The binder covered a mostly helical face of an acyl carrier protein from Eubacteriales, where exposed leucine, phenylalanine and methionine side chains lay beside several acidic residues. All structures and effects described here were computed, and none was checked by experiment.

Target sequence: MSQEIEFKNIVAQYSKVKPEEMTGEMRFREDLGFTSLDFMSFLGELEDTFDIELDENEVTKITTLEEALKLLEELQ

Starting binder, a 90-residue minibinder: SELREKVEEFKELALELIARFAAKLGDERKRKKLTKFVNRFFAYNNFEDEPEEVVEPTFADLLDKILEGFPEDAEAFRRAKDKILAEVFN

Structure prediction before any mutation:
Amino acid sequence: MSQEIEFKNIVAQYSKVKPEEMTGEMRFREDLGFTSLDFMSFLGELEDTFDIELDENEVTKITTLEEALKLLEELQ
Amino acid sequence: SELREKVEEFKELALELIARFAAKLGDERKRKKLTKFVNRFFAYNNFEDEPEEVVEPTFADLLDKILEGFPEDAEAFRRAKDKILAEVFN
């Protein structure tokens, strides 16, 4: 399973938007309906699923799917 | 301000609660993960700019999420949650 597909499946746990309808410019809060708790839970799930540790300075700057995915891909 | 002090008090109590329940389980990994989760929550949000009537239920939701990490001690955790919220917001 590709990293991007797995990433979108995790996002879908917190949103009504289907993985195949997600675009990189979609924003977690405004377009996907994430609460603050959803976003923090999502980050923890990403770290567990991909066995990574996200940089806290970069996490606070994330607004869109492509920003989160790019950060994930850089840690591969 | 009064809300700033409540936010700081709540954060400290929440972190102490995590430490206590994780220590009871001997689960240092869970302590670290939940501590990181709480620190992120407060780093991502500036609650002192929010109305208290929004902040209190949000903090209750945070503690409910942490509770999910301690299912075998859920009743004891819930009692501690209720006490923390009462002490901070009453």

Residues below are the binder's unless assigned to the target. Helix 2 made most of the starting contacts. F37 and F41 rested on target L37 and M40, and Y44 on target F39 and M40. K33 formed a salt bridge with target D48, K36 with target E47, and R40 with target E47 and E56. Loop residue N45 hydrogen-bonded to target S36, and L62 in helix 3 touched target L37. Each variant was compared with its parent, the best design up to that point.

Y44V was predicted to bind worse. Valine still reached target F39 and M40, but its small side chain probably covered less of them than the ring had.

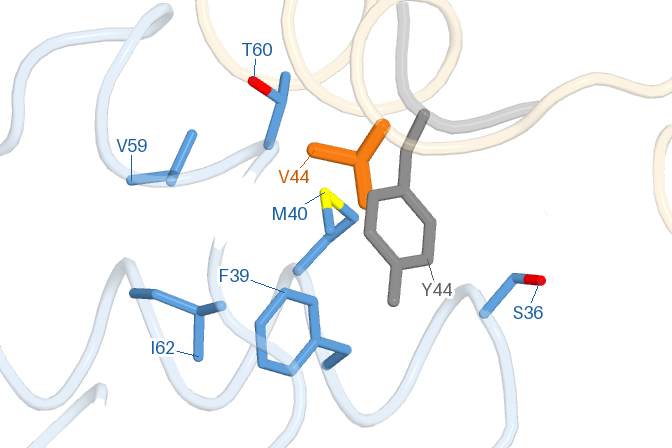
Y44V near target F39, M40, V59 and T60, with the old side chain gray, the new one orange and target residues blue. Here and below, any dashes link polar atoms that lie close in one sampled model; only those that persist from model to model count as bonds in the text.

K33S+R40H+F41D+D61P was predicted to bind far worse, with no reliable placement on the target. It removed two salt-bridging side chains, put a carboxylate where F41 had met target L37 and M40, and introduced proline into helix 3. Any of these could have hurt.

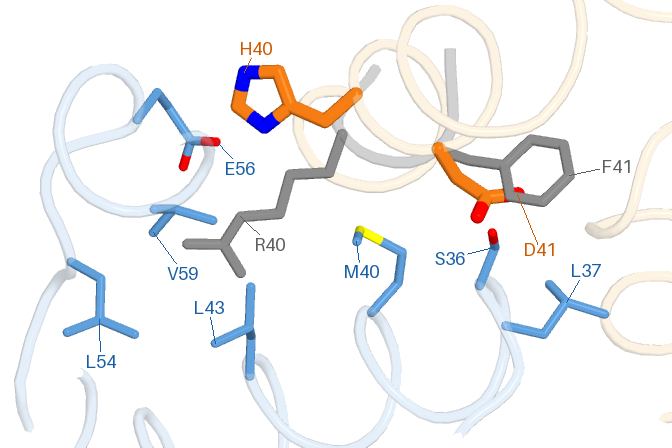
R40H and F41D laid onto the parent's pose, near target L37, M40, L43 and E56.

Predicted binding was also far worse for K36Q+Y44M+D61G+K65R, whose position on the target was uncertain. Glutamine lacked the charge that had paired with target E47, methionine replaced the ring on target F39, and glycine may have loosened helix 3.

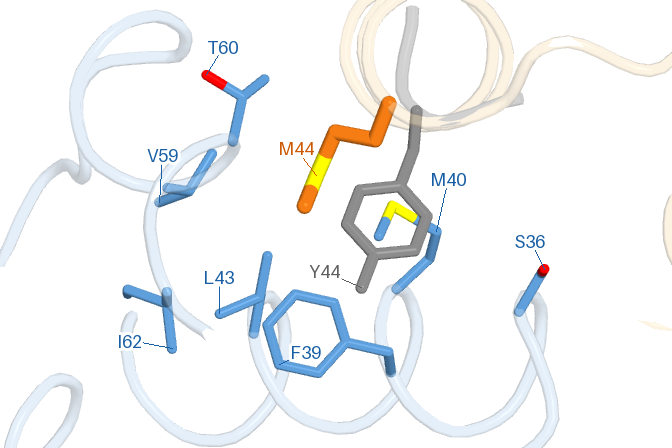
Y44M beside target F39, M40 and L43.

F37M was predicted to bind far better and became the parent. Phenylalanine had lain on target L37 and M40, whereas methionine lay on target M40 and S41. R29 gained a salt bridge to target D48 and K33 one to target E45, while Y44 left target F39. The slimmer, flexible side chain may have let helix 2 settle more comfortably against the acidic residues.

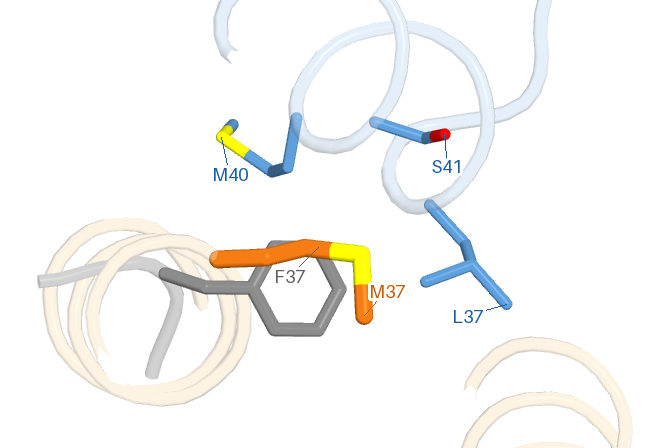
F37M with target L37, M40 and S41.

With R40F, the binder was predicted to bind far worse. Arginine's salt bridges to target E47 and E56 gave way to ring contacts with target L54, D55, E56 and V59. M37 also lost target M40, and K33 its bridge to target E45. With these neighbors, the new packing apparently did not repay the losses.

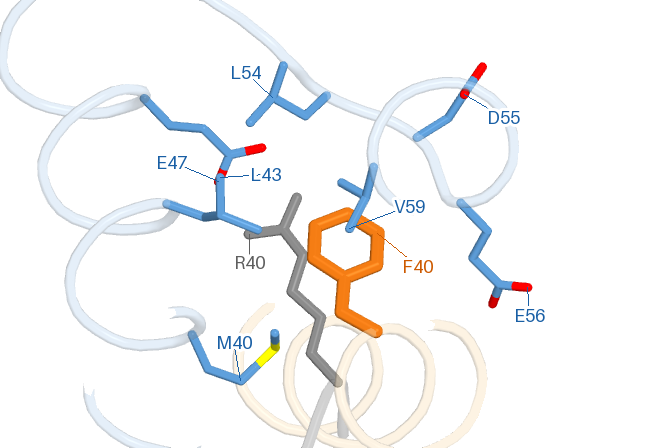
R40F among target E47, L54, D55, E56 and V59.

K36H+M37L+F41L+L62K gave far worse predicted binding and no dependable pose. Histidine was a poor substitute for the charge facing target E47, and lysine brought a charge near hydrophobic target L37, but the four effects could not be separated.

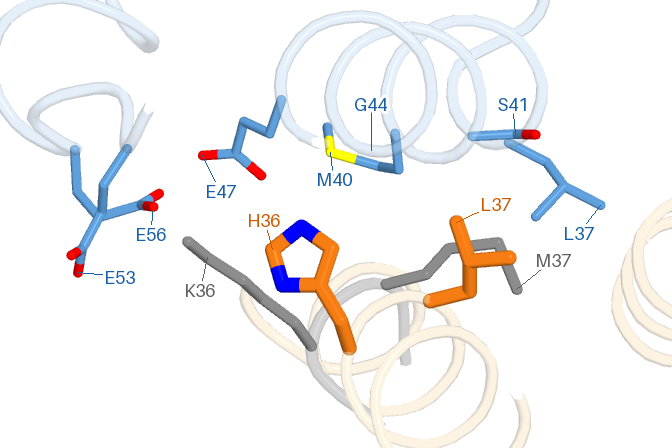
K36H and M37L laid onto the parent's pose, near target M40, S41 and E47.

R40F+F41Y+E50L+I66V was predicted to bind far worse. F40 again traded salt bridges for the patch around target L54 and V59, and Y41 extended from target L37 to target S36 and M40. Positions 50 and 66 made no consistent contact. The lost bridges, including R29 to target D48 and K33 to target E45, may have outweighed the added packing.

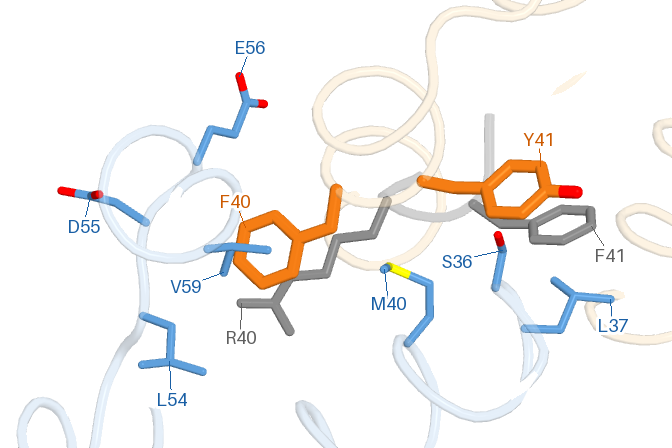
R40F and F41Y with target S36, L37, M40, L54 and V59.

For N45E, predicted binding was far worse. Glutamate kept the hydrogen bond to target S36 and added packing there, so the contacts did not explain the drop.

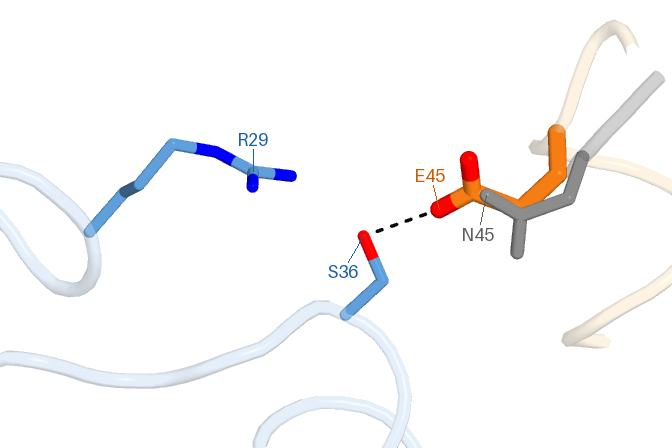
N45E beside target S36 and R29.

Y44L was predicted to bind far worse. The parent's tyrosine had touched target M40 and T60 and hydrogen-bonded to target E56. Leucine instead nestled against target F39, V59 and T60, a chemically suitable site. However, it gave up that hydrogen bond, and the bridges from R29 to target D48 and K33 to target E45 disappeared, perhaps because the helix sat differently.

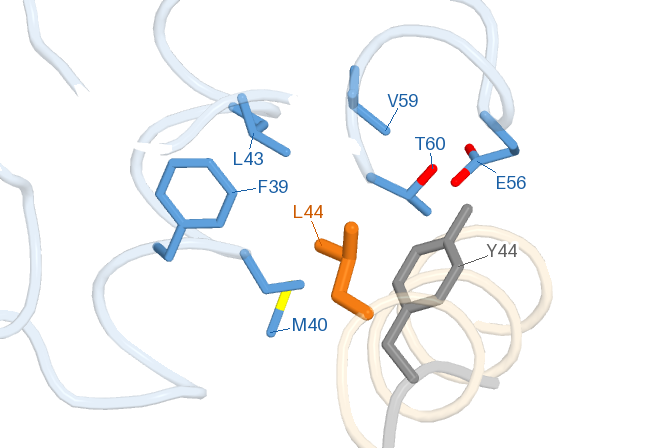
Y44L among target F39, M40, E56, V59 and T60.

F41I+Y44N+N45Y+K65S came out far worse in predicted binding and could not be placed with confidence. It stripped two aromatic rings from the hydrophobic face, replaced the partner of target S36, and shortened K65, which had lain across target L37 and S41.

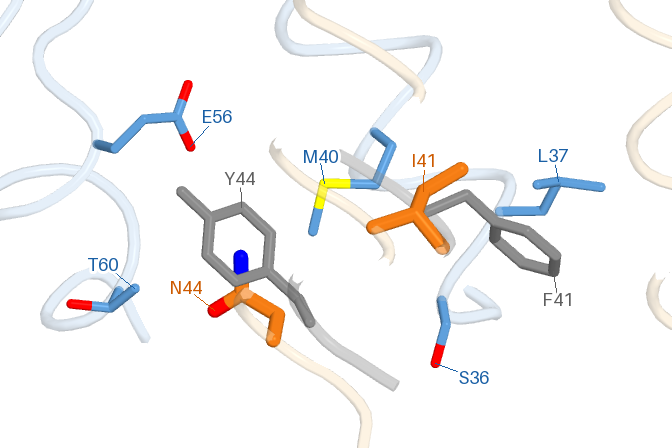
Y44N and F41I near target L37, M40, E56 and T60.

R40F+F41Y+Y44I+N45E was predicted to bind about as well as the parent, which was retained. F40 reached target L43 as well as target L54 through V59, Y41 covered target S36, L37 and M40, and I44 met target S36 and F39. E45 kept the hydrogen bond to target S36, and K33 moved to target G44 and E47. R40F and N45E had each been costly alone, so their effects evidently depended on their neighbors.

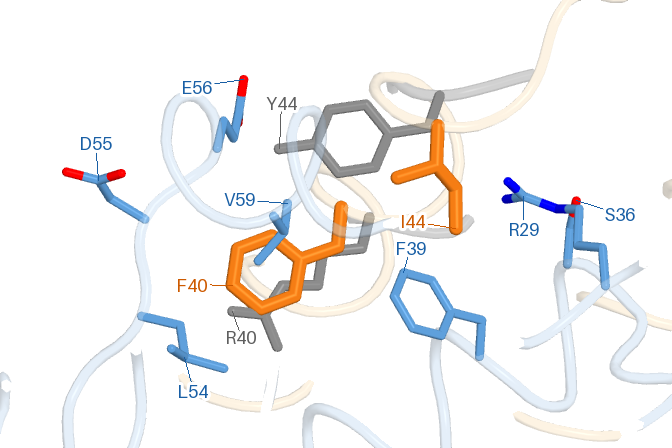
R40F and Y44I with target S36, F39, L54, E56 and V59.

R29F+K36R+M37Y+L62Y was predicted to bind far worse, and its pose was unresolved. Phenylalanine could not maintain the salt bridge to target D48, and the two tyrosines may have crowded the surface around target L37 and M40.

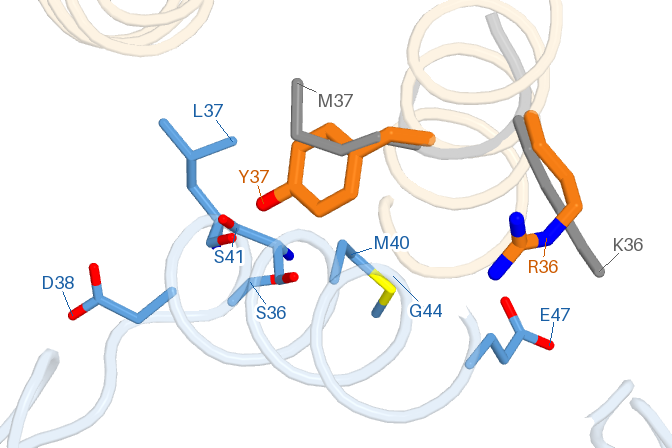
M37Y and K36R laid onto the parent's pose, near target M40, S41, G44 and E47.

R40F+F41L+Y44L+P57A was predicted to bind better and became the parent. The pose shifted, with F40 on target L43, L54, D55, E56 and V59, L41 on target S36, L37 and M40, and L44 on target F39, V59 and T60. K33 gained a hydrogen bond to the backbone of target G44 and a bridge to target E47, while R29 lost target D48. A57 made no consistent contact, though removing proline may have affected helix 3.

R40F and Y44L had each been predicted to bind far worse alone. A smaller residue at 44 may have let F40 reach target L43, as it also did alongside I44, but no single mutation could be credited.

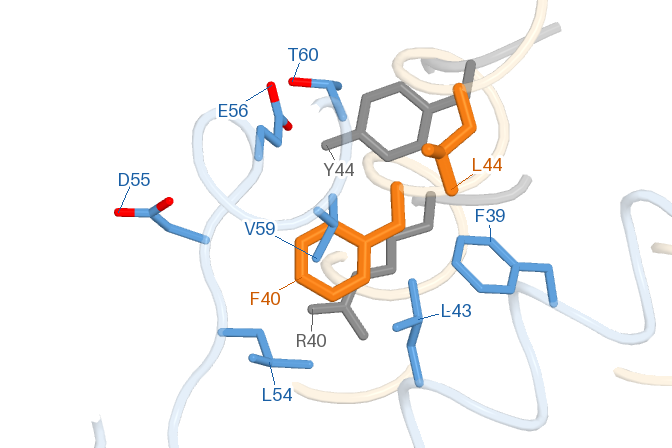
R40F and Y44L against target F39, L43, L54, V59 and T60.

F40L made predicted binding far worse. Leucine kept target E56 and V59 but lost target L43, L54 and D55, and K33 came away from target G44. Hydrophobicity alone seemed insufficient here, as the broad ring probably both filled the site and steadied the helix.

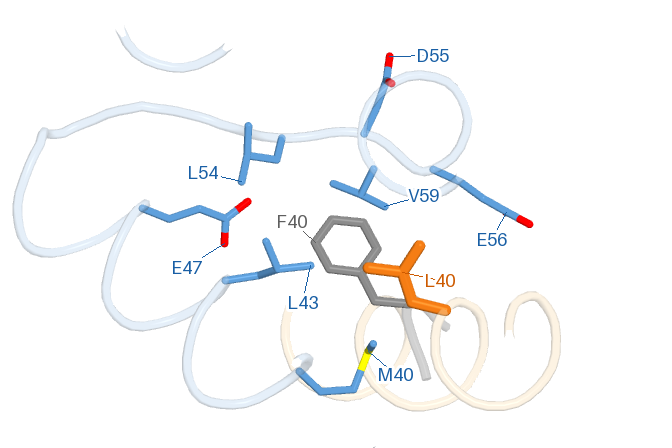
F40L near target L43, L54, D55, E56 and V59.

M37I+F40K+A43Q+L62I was predicted to bind far worse, with no trustworthy pose. Lysine replaced the ring on target L43 and V59, and glutamine added bulk against target E56. The isoleucines, branched close to the backbone, may also have fitted poorly around target M40.

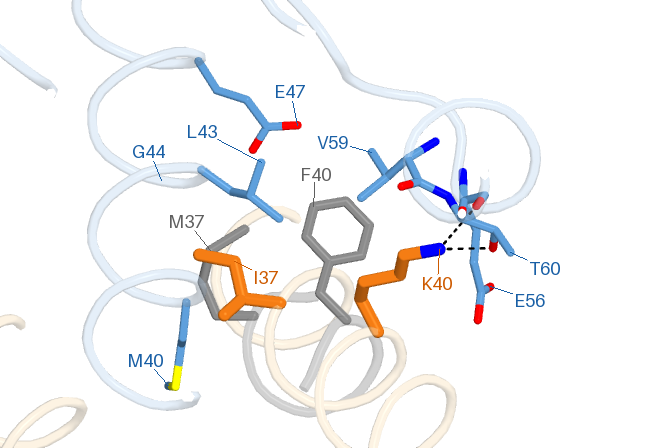
F40K and M37I near target M40, L43, G44 and V59.

K33S likewise was predicted to bind far worse. Lysine had bridged target E47 and D48 and hydrogen-bonded to the backbone of target G44, whereas serine made no lasting contact. K36 lost its packing on target E47, and M37 on target G44, suggesting that the long, charged side chain had anchored this end of the interface.

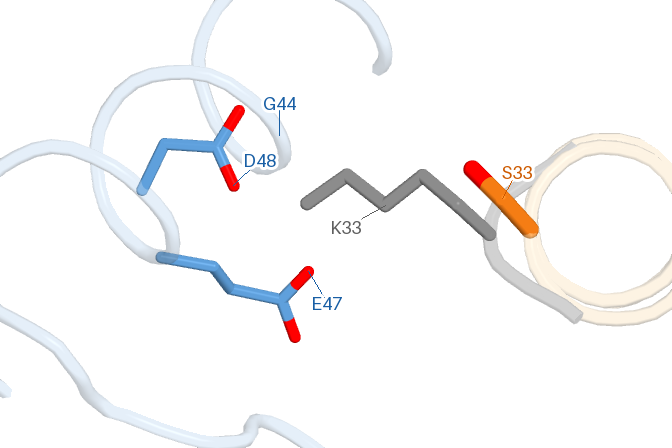
K33S near target G44, E47 and D48.

The best design overall carried F37M+R40F+F41L+Y44L+P57A. It had a confidently modelled interface and was predicted to bind far better than the starting binder.

Final sequence: SELREKVEEFKELALELIARFAAKLGDERKRKKLTKMVNFLFALNNFEDEPEEVVEATFADLLDKILEGFPEDAEAFRRAKDKILAEVFN

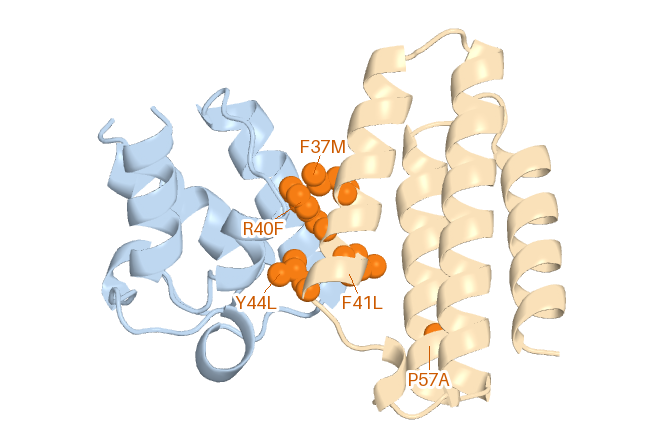
The final complex, with the target pale blue, the binder pale orange and side chains that differ from the start as orange spheres.

For this target, the predictions favored a helix with hydrophobic side chains over the exposed nonpolar patch and positive charges along its acidic edge. Position 37 did better with flexible methionine than with phenylalanine over target M40. Phenylalanine at 40 spanned target L43, L54 and V59, in combination with leucine at 41 on target L37 and M40 and leucine at 44 on target F39, V59 and T60. L62 added cover over target L37 and M40. K33 and K36 paired with target E47, K33 also with target D48, and N45 hydrogen-bonded to target S36, although K36 and L62 were never varied alone.

The predictions argued against serine at 33, leucine in place of the ring at 40, and isolated changes to valine at 44 or glutamate at 45. Charges at the hydrophobic positions 41 and 62 also looked unfavorable, though they appeared only alongside other mutations. Phenylalanine at 40 and leucine at 44 were favored only as part of a joint change, so neighboring positions on this helix were best judged together.